The site on this Vibrionaceae chitinase posed a problem of mixed chemistry. A strand offered backbone hydrogen-bonding groups and hydrophobic side chains, while the nearby loops combined aromatic, polar and charged residues. A partner had to bury the greasy surface without stranding the polar groups. All structures and outcomes here were computed, and none was measured.

Target sequence: MKVFEQSAVKHKLIGYWHNFVNGAGCPIPLSEMSKAWDIIDIAFAENDRNSDGTVHFNLYSGDIYSDCPALDPQKFKQDMAALQAEGKVFVLSLGGAEGTITLNTDTDEANFVSSLTDIVKEWGFDGLDIDLESGSNLLHGTQIQARLPGALKKIEANMGGDMYLTMAPEHPYVHGGMIAYSGIWGHTFR

Starting 65-residue minibinder: SKRDAIAIAKDVYLSEGLYELEATIFYRDERGRLRAKILRIPFRNTEEQDRAAREIRRVLDEIAS

The two are predicted to dock like this:
């Protein structure tokens, strides 16, 4: 009888890091973030209300409504690299409650691919998180359902063929989305 | 099947000086059905948030074992 060493169970804890001031306080340096997370969702990439598919990411640099200090981009990149060396994974989260990305045209898709490729390369993120507003972005009536898989594959190819992908469906709404987290999509993260 | 588990935790504002870490743990039960468990752990500062995150980690590890 072969004795197996009980290995650590493979499972992931995803936490959010907020690139904005909210009820929980100021955006904090990554060095001060809890070490309990395996995957950190950077919240959020931004797009205009009438987006042409172009996505932006601008590290919190202060605002007139709070006394929260601006974050230093070089320190952020250095802290992220150190945490990545410890095995942490950083993904840029698209959307949230205010994200509206339709990808209705070939031009929209091209801008989406190009802008996100540039952001991920500049900042050194490990991939993307799809956190589009449920009900409006996952419900059909736009071209996003048809275009998003291909666009993500193009971004992955631009990154050298390996990119993390996470997706957080709204629990009471999507049973099939849970498969992506614990099954098919969980394995595609790698 | 219980080894495929993922937890997602978000900060939720409750009131002045009080927050909670709301975690949804997705896992498969013994019949292979996809299930979710929700934890809500209050915190008032970064130290308590870290303790809350570690408690969520502990529960996730228990479910996935």

The binder's first strand paired with target K12 and I14, its second reached toward target G23, A24 and W37, and its helix lay against target H11, L13 and S34 through D38. Each round was compared with the baseline, the best design up to then.

## Round 1: A7→E

For the A7→E variant, predicted affinity fell sharply. Binder A7 had made backbone hydrogen bonds to target K12 and I14, but with glutamate no reliable complex emerged. The longer, charged side chain probably could not fit beside the paired strands.

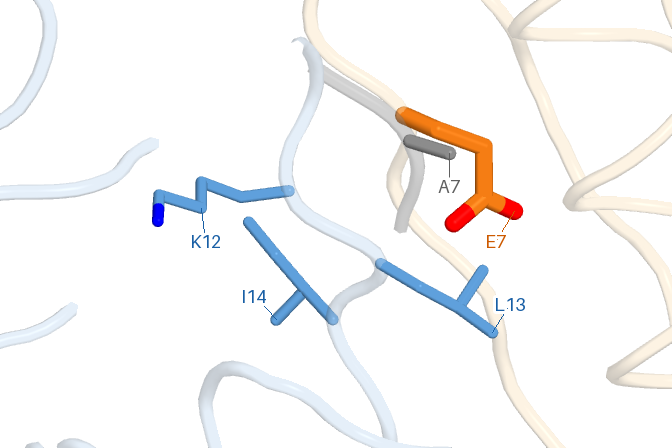
A7→E beside target K12, L13 and I14, with the old side chain gray, the new one orange and target residues blue. Here and below, any dashes link polar atoms that lie close in one sampled model; the text follows the consensus of the predictions, so the two can differ.

## Round 2: K10→R/D50→E

Predicted binding after K10→R/D50→E was weaker. On the first strand, arginine kept lysine's contact with target Y16, adding a hydrogen bond to it and a salt bridge to target D131. On the helix, glutamate still bonded to target S34. Binder D11 lost contact with target H18, but otherwise the contacts offered little explanation.

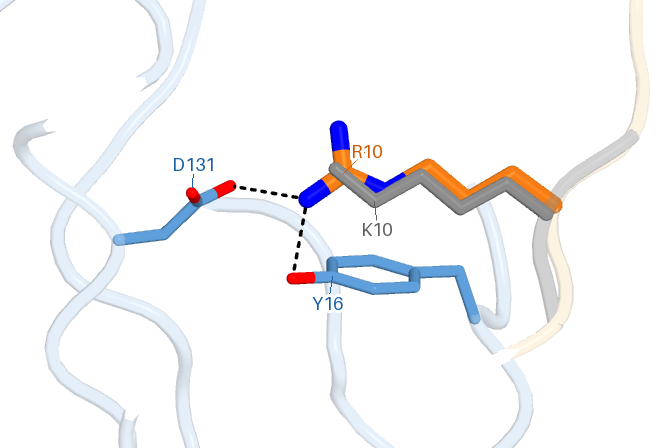
K10→R with target Y16 and D131.

## Round 3: I8→F/Y13→P

I8→F/Y13→P, both in the first strand, favored binding in the model and became the baseline. Phenylalanine retained isoleucine's contacts with target I14 and A168 and also reached M167, while proline, like tyrosine, rested against target G23. Binder A9 gained a backbone hydrogen bond to target Y16, although binder Y19 lost its bond to target G23 and binder D11 its contact with target H18. Fuller hydrophobic burial and longer strand pairing plausibly helped, but the replacements were not separated.

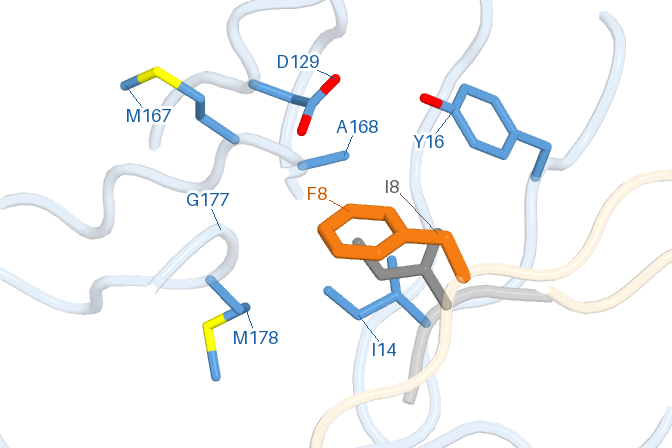
I8→F among target I14, Y16, M167 and A168.

## Round 4: L21→F/L60→R

In the L21→F/L60→R variant, the modelled interaction was greatly weakened. Binder L21, on the second strand, had touched target W37, and helix residue L60 had covered target H11, K12 and L13. The variant had no dependable placement, so either added bulk or buried charge could have been responsible.

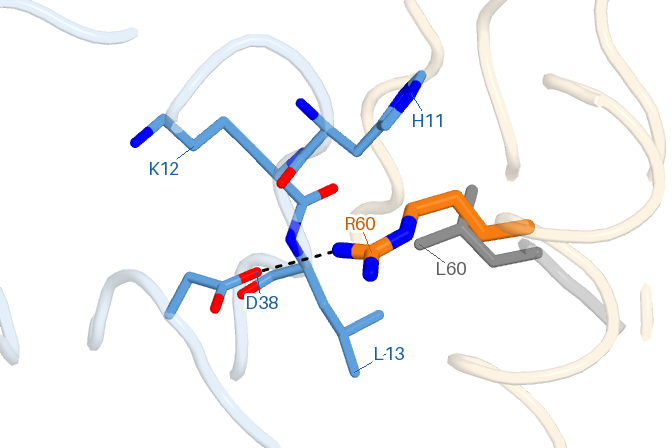
L60→R near target H11, K12, L13 and D38.

## Round 5: F8→M/L60→V

F8→M/L60→V was predicted to weaken binding severely, and no convincing complex formed. Both replacements stayed hydrophobic, but one removed the ring against target I14, M167 and A168, and the other shortened the side chain over target H11 through L13. Shape evidently mattered at one or both positions.

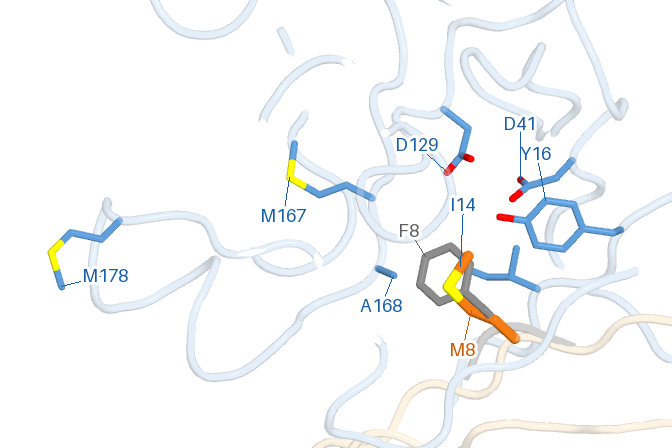
F8→M among target I14, M167 and A168.

## Round 6: F26→Y

The F26→Y variant was expected to bind more strongly than the baseline, and succeeded it. On the second strand, phenylalanine had touched only target P169, whereas tyrosine spanned A168, P169 and E170. Binder I6 also picked up target F189. A ring with a polar tip may have suited this partly charged loop, though no new hydrogen bond appeared.

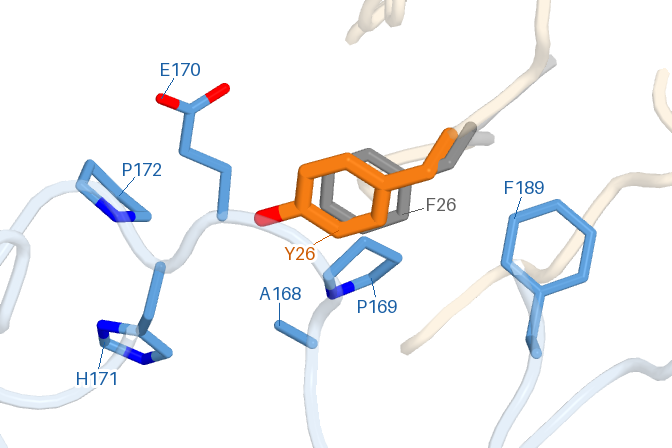
F26→Y against target A168, P169 and E170.

## Round 7: Y19→I

For Y19→I, computed affinity improved, and the replacement was kept. This second-strand tyrosine had lain against target G23 and A24, while isoleucine touched only A24. The contacts did not explain the gain, though isoleucine's preference for strands may have contributed.

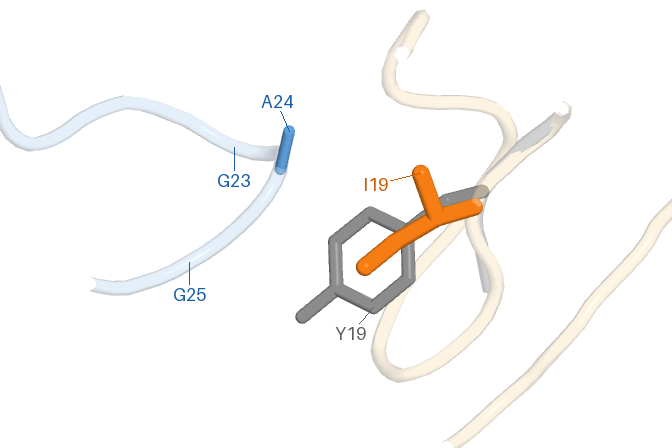
Y19→I beside target G23 and A24.

## Round 8: A7→Y/F8→L

Modelled binding after A7→Y/F8→L was much weaker, with no trustworthy complex to inspect. The pair put a large ring where the binder paired with target K12 and I14, and removed the neighboring ring from target I14, M167 and A168. Either could have disturbed the strand.

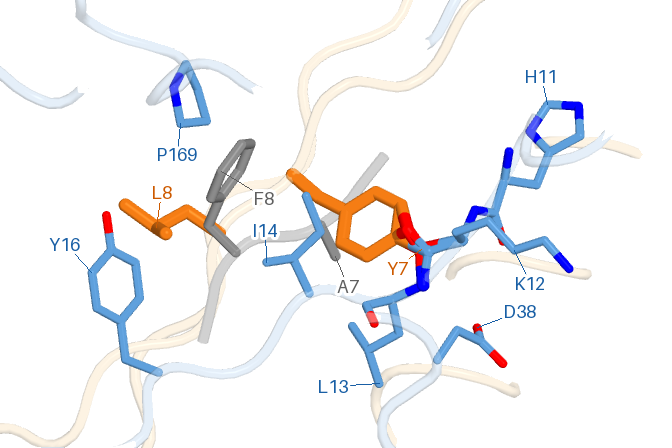
A7→Y/F8→L near target K12, L13, I14 and Y16.

## Round 9: A7→L

A7→L strongly disfavored binding in the prediction. The pairing with target K12 and I14 again gave way to an uncertain placement. Since an uncharged side chain fared as poorly as glutamate, lack of room was the simplest explanation.

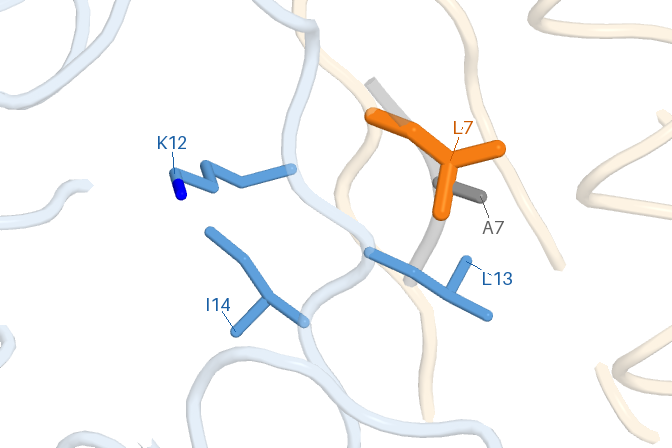
A7→L beside target K12, L13 and I14.

## Round 10: F8→L/R28→K

In the F8→L/R28→K variant, the predicted interaction was greatly weakened. Leucine touched target I14 and Y16 but missed M167 and A168, and binder I56 lost target L13. A new salt bridge from binder K10 to target D131 did not compensate. Neither side chain at second-strand position 28 held a contact, making the missing ring the likelier cause, though it was not isolated.

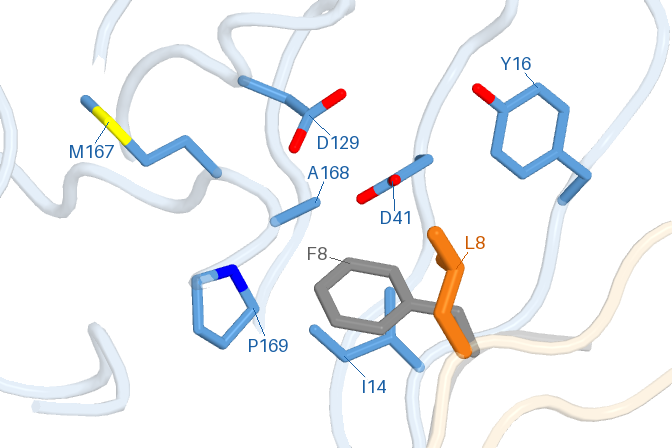
F8→L among target I14, Y16, M167 and A168.

## Round 11: D4→R/D50→E

D4→R/D50→E weakened computed binding. In the binder's opening loop, aspartate had touched target K10, whereas arginine lay against target F4 and E5 and bonded to the backbones of target F4 and R190. Binder E50 kept the hydrogen bond to target S34 but no longer nestled against it. The added polar contacts brought no net benefit.

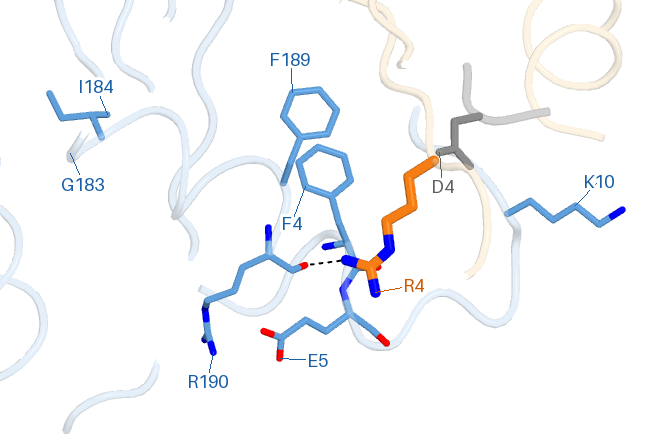
D4→R with target F4, E5, K10 and R190.

## Round 12: A53→L

The A53→L variant was predicted to bind far less strongly than the baseline. Alanine had sat against target W37, and leucine reached A36 as well. However, binder L21 lost target W37, binder D50 its close fit to target S34, and binder R57 its contact with target L13. The larger side chain probably wedged the helix away.

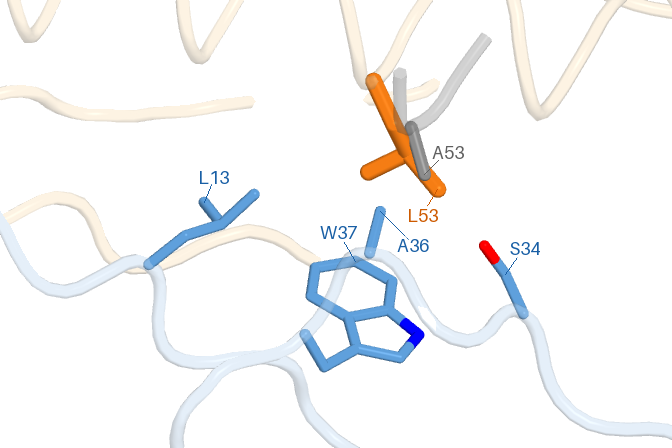
A53→L near target L13, S34, A36 and W37.

## Round 13: L34→A

For L34→A, predicted affinity held roughly steady, and the baseline stayed. Shortening this third-strand side chain removed its contact with target P169, which apparently contributed little.

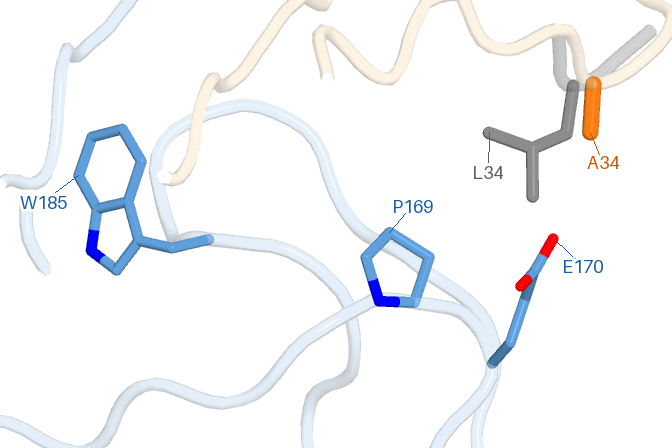
L34→A near target P169 and E170.

## Round 14: D50→E

Computed binding after D50→E alone was weaker. The hydrogen bond to target S34 survived, but the close packing did not, suggesting that the shorter aspartate fitted better. This replacement may also have accounted for the declines in rounds 2 and 11.

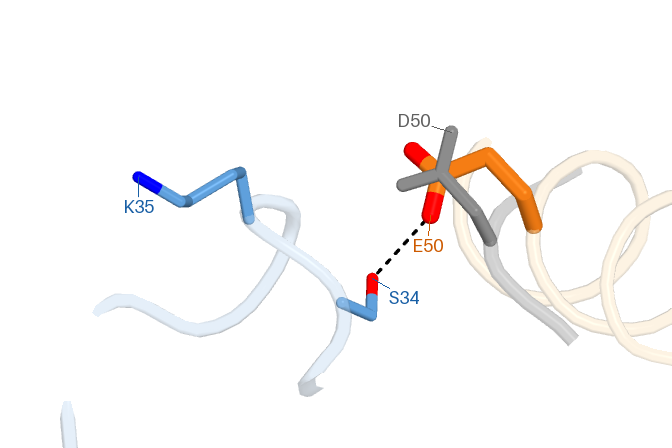
D50→E beside target S34 and K35.

## Round 15: D4→S

D4→S had an essentially neutral influence on modelled binding and was not adopted. Serine gave up aspartate's contact with target K10, implying that this loop needed neither the contact nor the charge.

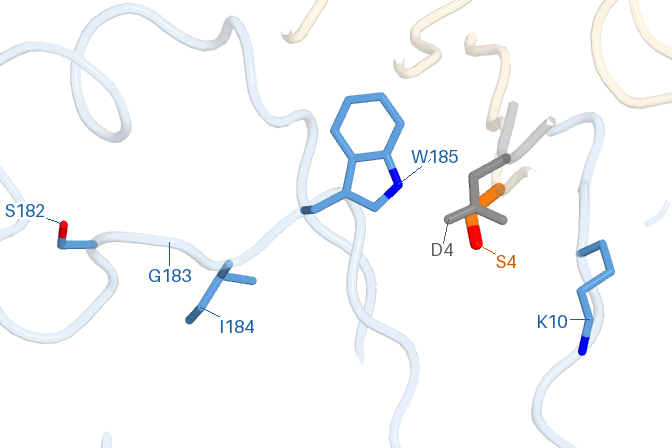
D4→S near target K10 and W185.

## Round 16: D11→T/A64→Y

In the D11→T/A64→Y variant, the predicted interaction was strengthened, giving a new baseline. First-strand position 11 only grazed target H18 and A24, before and after. Just beyond the helix, tyrosine took over alanine's contact with target H11, and binder A5 gained a backbone hydrogen bond to that histidine. The ring may have covered it better, or threonine may have steadied the strand; neither was tested alone.

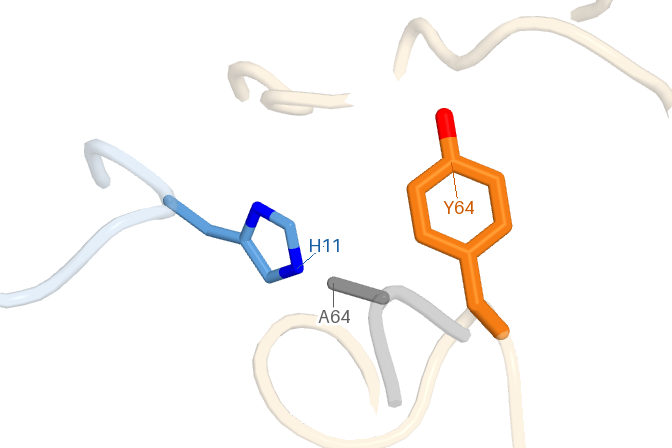
A64→Y against target H11.

## Round 17: D4→E/A9→L

D4→E/A9→L was predicted to weaken binding greatly. Glutamate, like aspartate, only brushed the target. Leucine kept the backbone bonds to target I14 and Y16 and touched L13 as well as W37. Yet binder L21 and A53 both lost target W37, and binder K10 lost target Y16, suggesting that the extra bulk displaced its neighbors.

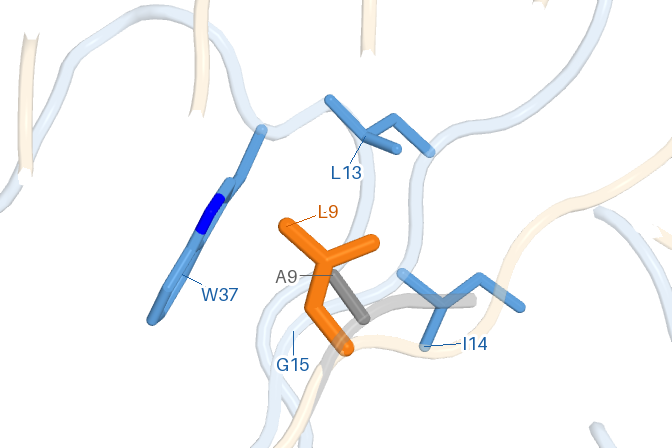
A9→L among target L13, I14 and W37.

## Round 18: D4→E

The D4→E variant was expected to bind about as strongly as the baseline, which was retained. Glutamate traded glancing contacts with target K10 and H11 for one with V9. This neutrality pointed to A9→L as the cause of the previous round's loss.

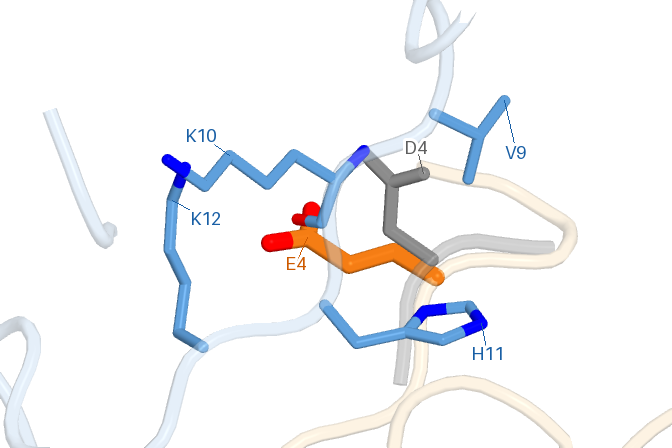
D4→E near target V9, K10 and H11.

## The final design

The best design came from round 16 and carried I8→F/D11→T/Y13→P/Y19→I/F26→Y/A64→Y. Its interface was modelled with confidence, and its predicted binding was far stronger than that of the start.

Final sequence: SKRDAIAFAKTVPLSEGLIELEATIYYRDERGRLRAKILRIPFRNTEEQDRAAREIRRVLDEIYS

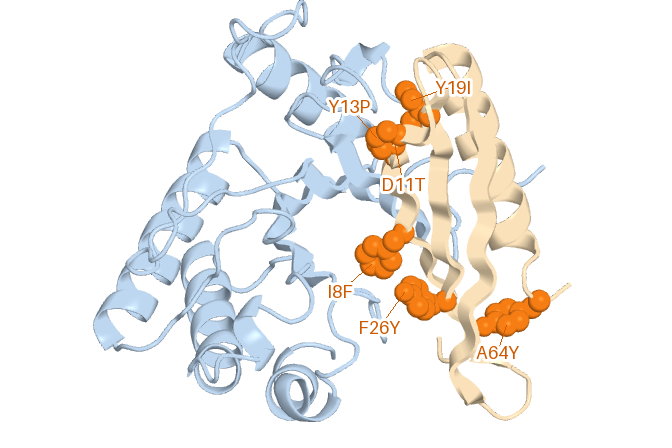
The final complex, with the target pale blue, the binder pale orange and the side chains that differ from the start as orange spheres.

The predictions favored a binder strand paired through positions 5, 7 and 9 with target K12, I14 and Y16. They favored alanine at binder 7, and at 9 and 53, where it apparently left room for binder L21 to share target W37. Larger side chains did well elsewhere: phenylalanine at 8 over target I14, Y16, M167 and A168, tyrosine at 26 against target P169, and, less certainly, tyrosine at 64 on target H11. Isoleucine suited position 19 beside target A24.

On the helix, the preferred design kept the short D50 at target S34, L60 over target H11 and L13, and R57 in a salt bridge with target D38, though R57 was never varied. Binder positions 4 and 34 appeared tolerant. The predictions argued against enlarging those three alanines, lengthening D50, removing the ring at 8, or accepting extra contacts at the expense of the existing close fit.